# Designing an antibody against a DUF1292 domain-containing protein

The target is a DUF1292 domain-containing protein: MSVSIKEAAMRRDEEGSYVGKTVFELEGHKAGYEINFFSKKGKDWDYSLSFADEPGSEELFLELDARLEEDDELFDLLLDAALDAEQA

The starting antibody Fv, numbered sequentially along each chain, is: VH: QVQLVQSGAEVKKPGSSVKVSCKAFGGSISDGPVSWVRQAPGQGLEWMGRIVSILGITNYAQKFQGRVTLIADKSTNTAYMELSSLRSEDTAVYYCAGRSYRNGPRALDIWGQGTMVTVSS VL: DIQMTQSPSSLSASVGDRVTITCRASQGIDLQLAWYQQKPEKAPKSLIYAADDLESGVPSRFSGSGSGTDFTLTISSLQPEDFATYYCQQVYNNLYTFGGGTKVEIK

Backbone model:
């Protein structure tokens, strides 16, 4: 499955925690997605998924959300994009 | 496994430029950042910059700002480092390096074999 | 750019010794530090990432510690194959800076 990164960002908040995002599209999905990342020390990561702009298929969204929990390769690709974008 | 293979040794005159290539095998050059690191004889490692082709960004160490240009060519799966206005102190081995595995570590765990560039006065 | 100060610049030790190398960042870098081993005429090899996580295949005698500004690489029982130069590198702000290196000589 092909992933297209459209935007990525990472910043540190006042407490030094990481707050970031990656905006992306997937092959076979008409809607774009935004994943938001949070980590206090850059080691353990929380995330949330949303549609980037217009809502798409709820079924595909839920499948993607579930996939992100299990697919370390996809998750790391999206997180790495955000980390690589910091202070770019 | 991703492998980085660099172009051969070069001898250059002061004032000229050099362009070192770094071709990726077993992966795409656009899958992550490509860093360039040099090492003068008997000296330590010196990070020069990186290119993140998927994001369209480059970052250069302050020391090399204005003299170094990093390029990625997805069609040939090759990254390039060009260093201009060469001086004798630019004599060094030049490495390309990146991530060989996707698990989120921010370390350079894959390295090219190095390219010796000699600037003879 | 974030400066990385590594010490000592060199040391000599016997097989079996405990060796400690330190690295200090000019500002806080959380856990965003890597350690490398380089043998003569070879490309560097990644040993440790995220300050204390060993790369696959790295012997358990190597360990890393620290966070913020002060970091340590420890070799608990030095072996002949550990003769090398060791570098720390910050990866905090995407302008990855190396320390000056520590040459470890056996005997």
């Amino acid at each position: 499955m092909s992933v297209s990164i459209k935007e990525a960002a990472m910043r540190r908040d006042e407490e030094g925690s990481y707050v970031g995002k990656t905006v992306f599209e997937l092959e076979g999905h008409k809607a774009g997605y935004e994943i938001n990342f949070f980590s206090k020390k850059g080691k353990d990561w929380d995330y949330s998924l949303s549609f980037a702009d217009e809502p798409g298929s709820e079924e595909l969204f839920l499948e993607l959300d579930a996939r992100l929990e299990e697919d370390d390769e996809l998750f790391d690709l999206l997180l790495d994009a955000a980390l690589d974008a910091e202070q770019a | 496994q991703v492998q980085l293979v660099q172009s051969g040794a070069e001898v250059k005159k002061p004032g000229s430029s050099v362009k070192v290539s770094c071709k990726a095998f077993g992966g795409s050059i656009s899958d992550g950042p490509v860093s360039w690191v040099r090492q003068a004889p008997g000296q330590g490692l010196e990070w020069m910059g990186r290119i993140v082709s998927i994001l369209g960004i480059t970052n250069y160490a302050q020391k090399f700002q204005g003299r170094v240009t990093l390029i990625a060519d997805k069609s040939t799966n090759t990254a390039y480092m060009e260093l201009s206005s060469l001086r004798s102190e630019d004599t060094a081995v030049y490495y390309c390096a990146g991530r060989s595995y996707r698990n989120g570590p921010r370390a350079l765990d894959i390295w090219g074999q190095g390219t010796m560039v000699t600037v003879s006065s | 750019d974030i400066q990385m100060t590594q010490s000592p610049s060199s040391l000599s030790a016997s097989v079996g010794d405990r060796v400690t190398i330190t690295c200090r960042a000019s500002q806080g870098i959380d856990l965003q530090l890597a350690w490398y081993q380089q043998k003569p005429e070879k490309a560097p090899k990644s040993l440790i990432y995220a300050a204390d996580d060993l790369e696959s295949g790295v012997p358990s005698r190597f360990s890393g510690s620290g966070s913020g500004t002060d970091f340590t690489l420890t070799i608990s029982s030095l072996q002949p194959e550990d003769f090398a130069t060791y570098y720390c590198q910050q990866v905090y702000n995407n302008l990855y800076t190396f320390g000056g290196g520590t040459k470890v000589e056996i005997k």

All structures and binding outcomes here are computational predictions, and none has been measured.

## The light chain and target K43

What do heavy-chain N103->H and light-chain L31->Y and D53->N do together? N103 makes a backbone hydrogen bond to target D76, while L31 rests against target K43 and D53 forms a salt bridge with it.

Result: Predicted affinity is higher, and this variant becomes the parent sequence. Y31 lies against both target K41 and K43, whereas H103 and N53 make only faint contact. The ring may suit the lysines' long hydrocarbon stems, though its contribution is not isolated.

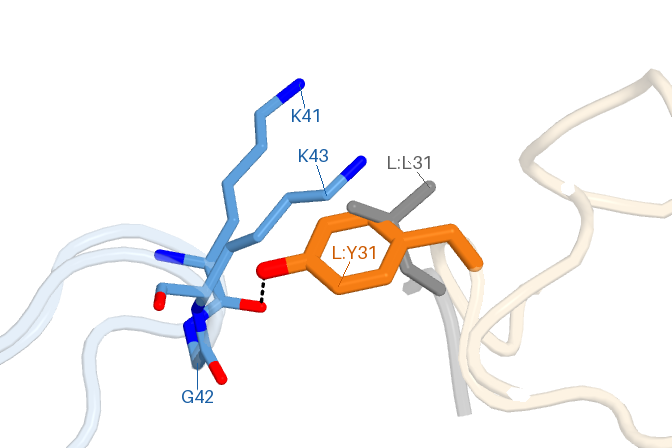
Light-chain L31->Y beside target K41, G42 and K43, with the old side chain gray, the new one orange and the target blue. Only one of the repeated predictions is pictured each time, with dashes for its possible hydrogen bonds; some don't hold up in repeat predictions, and the text doesn't count them.

How about heavy-chain H103->G with light-chain Y31->D? H103 grazes target D76 and D80, and Y31 spans the two lysines.

Result: Predicted affinity is about the same, so the parent sequence stays. D31 forms a salt bridge with target K43 and the antibody shifts, bringing heavy-chain R102 against target L77 but losing some contacts with target R12, Y18 and D80. The gains and losses may cancel.

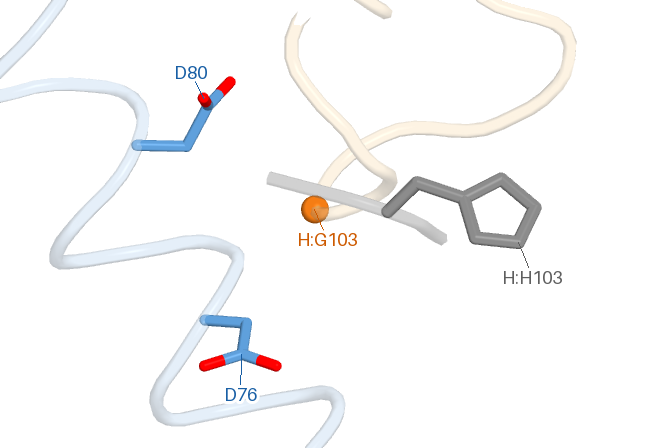
Heavy-chain H103->G near target D76 and D80, with the old antibody overlaid on the new pose.

## Around target D84 and A85

What happens with heavy-chain L55->Y and light-chain Y92->Q? L55 touches target A8, D84 and A85, while Y92 leans on target R12 and hydrogen-bonds to it.

Result: Predicted affinity is far lower, with no reliable placement of the antibody. A tyrosine hydroxyl might sit poorly among the target's alanines, but either substitution could be responsible.

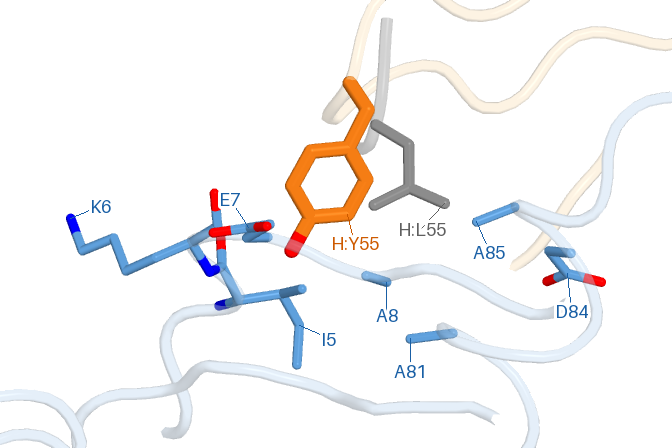
Heavy-chain L55->Y overlaid on the earlier pose, near target I5, A8, A81, D84 and A85.

What if heavy-chain L55->M accompanies light-chain Y92->V and N94->L? Besides the same two sites, this changes N94, which hydrogen-bonds to the backbone of target L83, D84 and E86.

Result: This variant has much lower predicted affinity and an uncertain binding geometry. Leucine's side chain cannot make hydrogen bonds, so N94->L is a plausible, unproven cause.

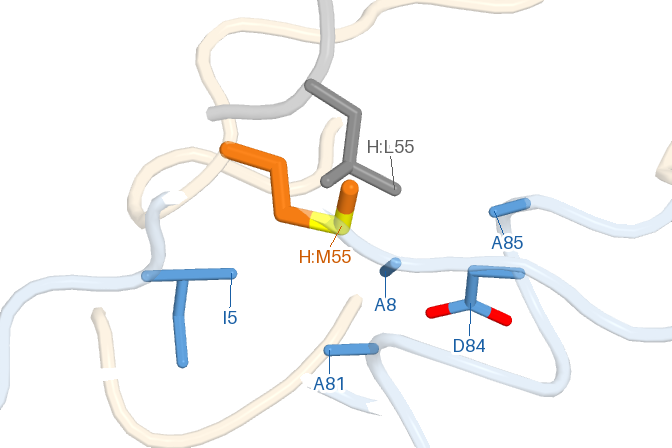
Heavy-chain L55->M among target I5, A8, A81, D84 and A85.

How do heavy-chain P33->D, V52->T and I57->A fare? P33 and V52 sit against target D84, and I57 against target A85.

Result: Predicted affinity is far lower, and no dependable complex emerges. D33 could repel target D84, while the other substitutions remove nonpolar surface that covered the end of the helix.

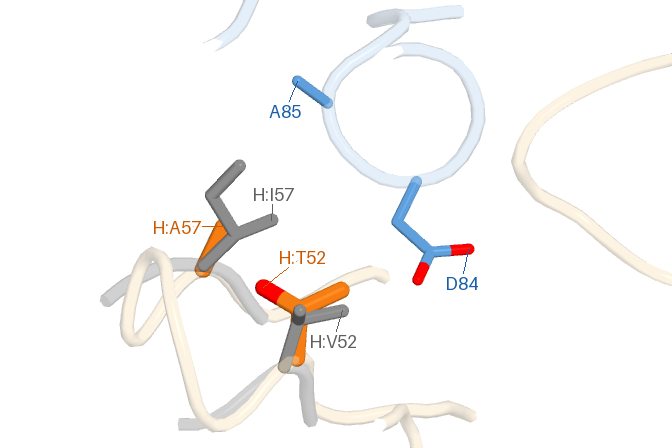
Heavy-chain V52->T and I57->A overlaid on the earlier pose, beside target D84 and A85.

What follows from heavy-chain L55->F with light-chain Q32->E? L55 contacts target A8, D84 and A85, and Q32 hydrogen-bonds to target Y18.

Result: The pair gives higher predicted affinity and is carried forward in the parent sequence. F55 spans target I5 and A8 on a strand and A81 and A85 on the helix, while E32 keeps the bond to Y18. Target D84 loses its salt bridge with heavy-chain R50 and its close contact with heavy-chain V52. Fuller coverage of the nonpolar patch probably outweighs those losses, although E32 may also contribute.

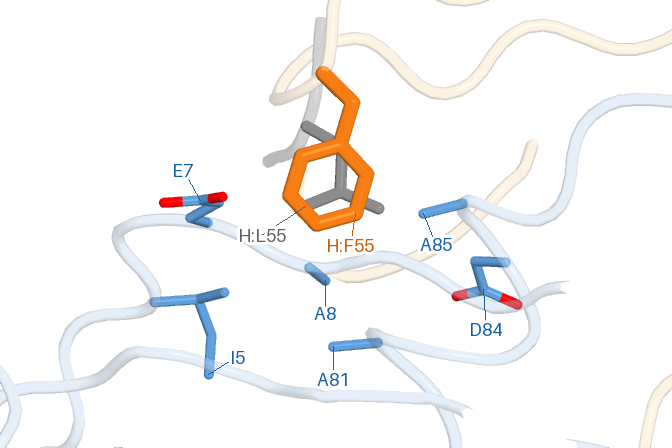
Heavy-chain L55->F among target I5, E7, A8, A81, D84 and A85.

What does the reversal heavy-chain F55->L do alongside light-chain N93->F? F55 covers that nonpolar patch, and N93 only brushes target R12, E86 and A88.

Result: Predicted affinity is much lower, and the antibody's position is unresolved. Leucine was accommodated at 55 earlier, which casts suspicion on the bulky F93 in its charged surroundings.

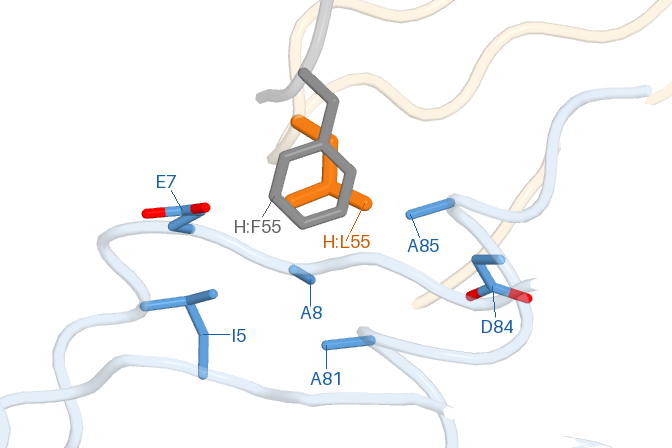
Heavy-chain F55->L near target I5, A8, A81 and A85.

And heavy-chain V52->Y with light-chain N93->D? Both old residues make marginal contact, V52 with target D84 and N93 with target R12, E86 and A88.

Result: The variant cannot be placed reliably, and its predicted affinity is far lower. Tyrosine may crowd the helix, or aspartate may repel target E86. A light contact need not mean there is room for change.

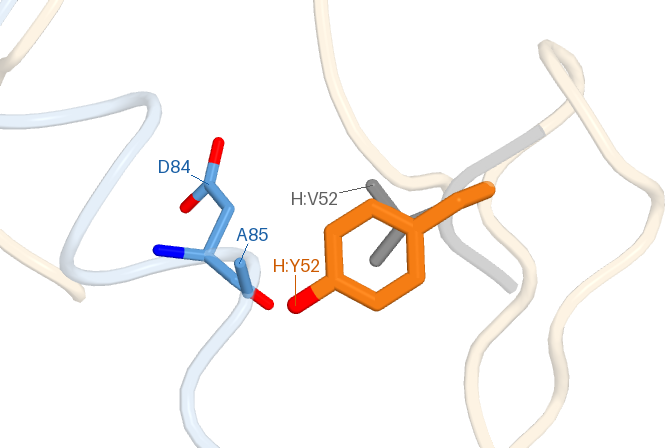
Heavy-chain V52->Y overlaid on the earlier pose, next to target D84 and A85.

What comes of heavy-chain P33->I and F55->Y plus light-chain L95->F? P33 meets target D84, F55 the nonpolar patch, and L95 target A88.

Result: Predicted affinity is far lower, without a well-defined complex. All three side chains grow, so crowding is possible. Both variants with tyrosine at 55 have fared badly, but neither tests it alone.

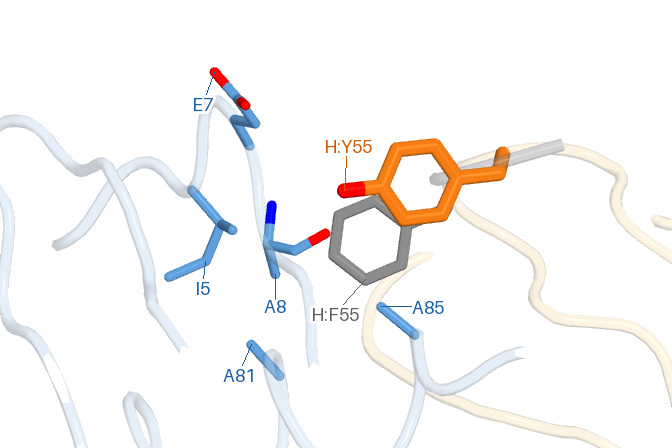
Heavy-chain F55->Y overlaid on the earlier pose, near target I5, E7, A8, A81 and A85.

## The heavy chain along the acidic helix

How does the design respond to heavy-chain I57->T and R102->K? I57 lies against target A85, and R102 against target E73.

Result: Much lower predicted affinity follows, and the binding mode is unclear. Lysine preserves the charge, so the cause may be lost nonpolar bulk at 57 or the loss of arginine's broad, flat tip.

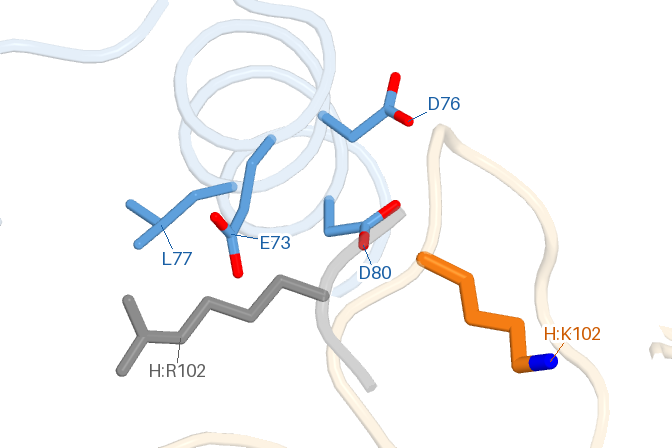
Heavy-chain R102->K overlaid on the earlier pose, by target E73, D76, L77 and D80.

What about heavy-chain P33->F, I54->R and N59->D? P33 touches target D84 and I54 touches target I5, while N59 has no consistent partner.

Result: Predicted affinity is far lower. F33 and R54 keep their predecessors' partners, and heavy-chain V52 and Y101 even gain contacts, so the contacts do not readily explain so large a drop. Two possible costs are that heavy-chain F55 loses target A81 and that D59 brings negative charge near target E86.

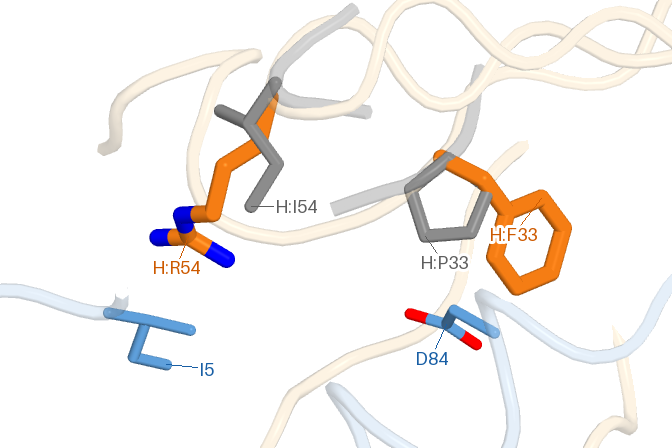
Heavy-chain P33->F and I54->R with target I5 and D84.

## Around target R12 and Y18

What is the effect of heavy-chain R106->V with light-chain N93->D? R106 forms a salt bridge with target E86 but lies near the like-charged target R12, and N93 skims both.

Result: Predicted affinity is much lower, with no trustworthy arrangement of the partners. Removing a positive charge and adding a negative one near E86 may cost more than easing the repulsion with R12 saves.

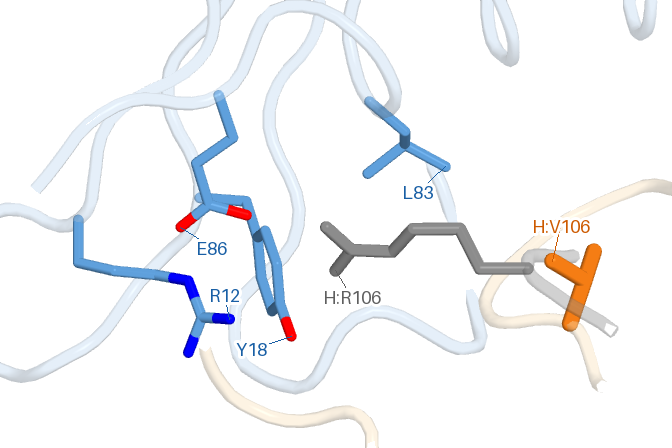
Heavy-chain R106->V among target R12, Y18, L83 and E86.

Where do light-chain D30->L and E32->M lead? D30 forms a salt bridge with target R12 and touches target K41, while E32 hydrogen-bonds to target Y18.

Result: They lead to far lower predicted affinity and an unsettled pose. Nonpolar side chains probably cannot replace these polar interactions on a basic part of the target.

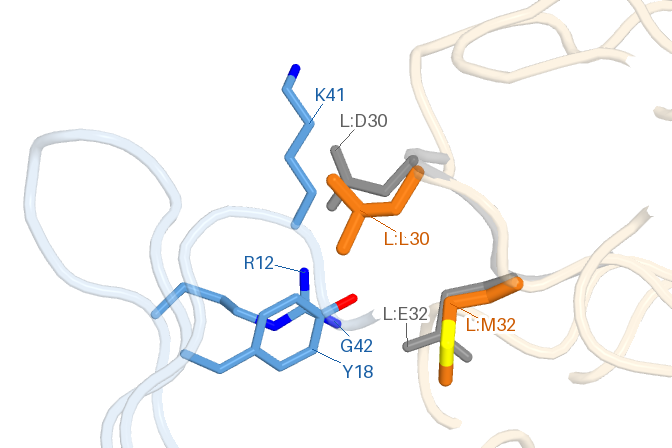
Light-chain D30->L and E32->M overlaid on the earlier pose, near target R12, Y18 and K41.

What if heavy-chain N59->I joins light-chain Y31->F and L95->F? N59 lacks a stable contact, Y31 rests on target K41 and K43, and L95 meets target A88.

Result: Predicted affinity is much lower, and the model is too uncertain for contacts to explain why. L95->F also appeared in an earlier poor variant, which is suggestive but does not single it out.

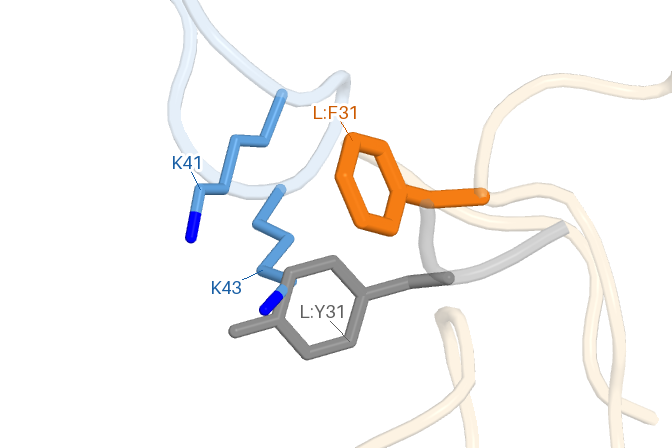
Light-chain Y31->F beside target K41 and K43.

How do heavy-chain G104->A and light-chain Y92->L affect the design? G104 just reaches target D80, while Y92 lies against target R12 and hydrogen-bonds to it.

Result: Predicted affinity is higher, making this the new parent sequence. A104 has no lasting target contact, and L92 only grazes target R12 and Y18. Elsewhere, light-chain A50 and N53 gain hydrogen bonds to target K43, light-chain N94 gains one to the backbone of target D84, and light-chain L95 loses target A88. The benefit may be indirect, with one or both substitutions letting the light chain settle differently.

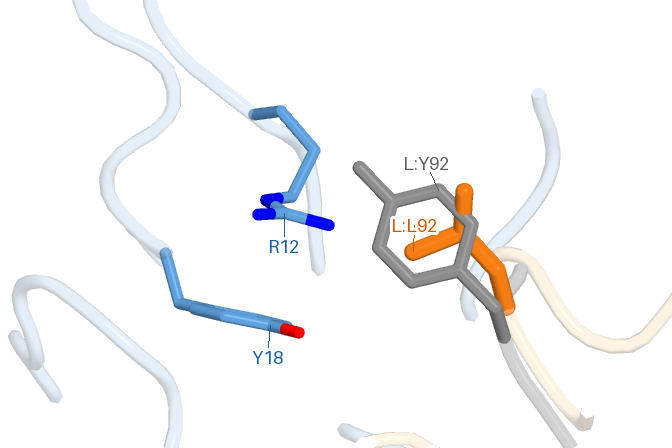
Light-chain Y92->L beside target R12 and Y18.

## What the whole interface favors

This last variant is the best overall, with far higher predicted affinity than the start and a confidently modelled interface. It carries heavy-chain L55->F, N103->H and G104->A, plus light-chain L31->Y, Q32->E, D53->N and Y92->L.

Its sequence is: VH: QVQLVQSGAEVKKPGSSVKVSCKAFGGSISDGPVSWVRQAPGQGLEWMGRIVSIFGITNYAQKFQGRVTLIADKSTNTAYMELSSLRSEDTAVYYCAGRSYRHAPRALDIWGQGTMVTVSS VL: DIQMTQSPSSLSASVGDRVTITCRASQGIDYELAWYQQKPEKAPKSLIYAADNLESGVPSRFSGSGSGTDFTLTISSLQPEDFATYYCQQVLNNLYTFGGGTKVEIK

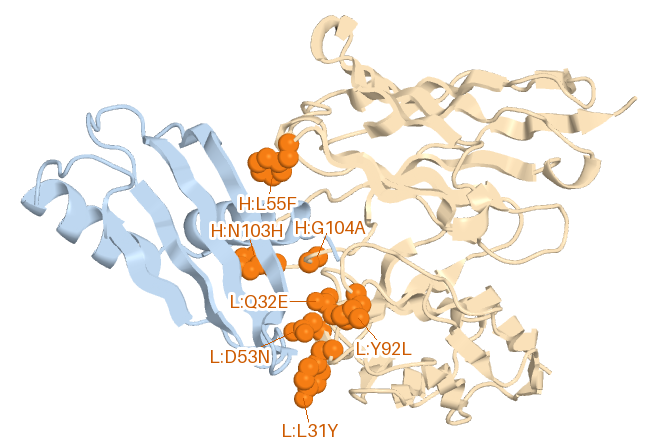
The final complex, with the target pale blue, the antibody pale orange and side chains that differ from the start as orange spheres.

On the heavy chain, the predictions favor phenylalanine at 55 over target I5, A8, A81 and A85, with nonpolar I57 beside it and compact P33 against target D84. They also favor positive charge facing the target's acids: heavy-chain R99 pairs with D80 and D84, and heavy-chain R106 with E86.

On the light chain, they favor acidic D30 and D52 opposite target R12, K41 and K43, with Y31 lying along the lysines. Hydrogen-bonding side chains complete the interface: light-chain E32 reaches target Y18, N53 reaches target K43, and N94 holds the target backbone at the helix's end. Light-chain 92 does not need a ring.

The predictions disfavor variants that replace heavy-chain P33, shrink heavy-chain I57, put an acid or a ring at light-chain 93, enlarge light-chain L95, or make light-chain 30, 32 or 94 nonpolar. Because every substitution came with others, these cautions apply most firmly to the combinations tried.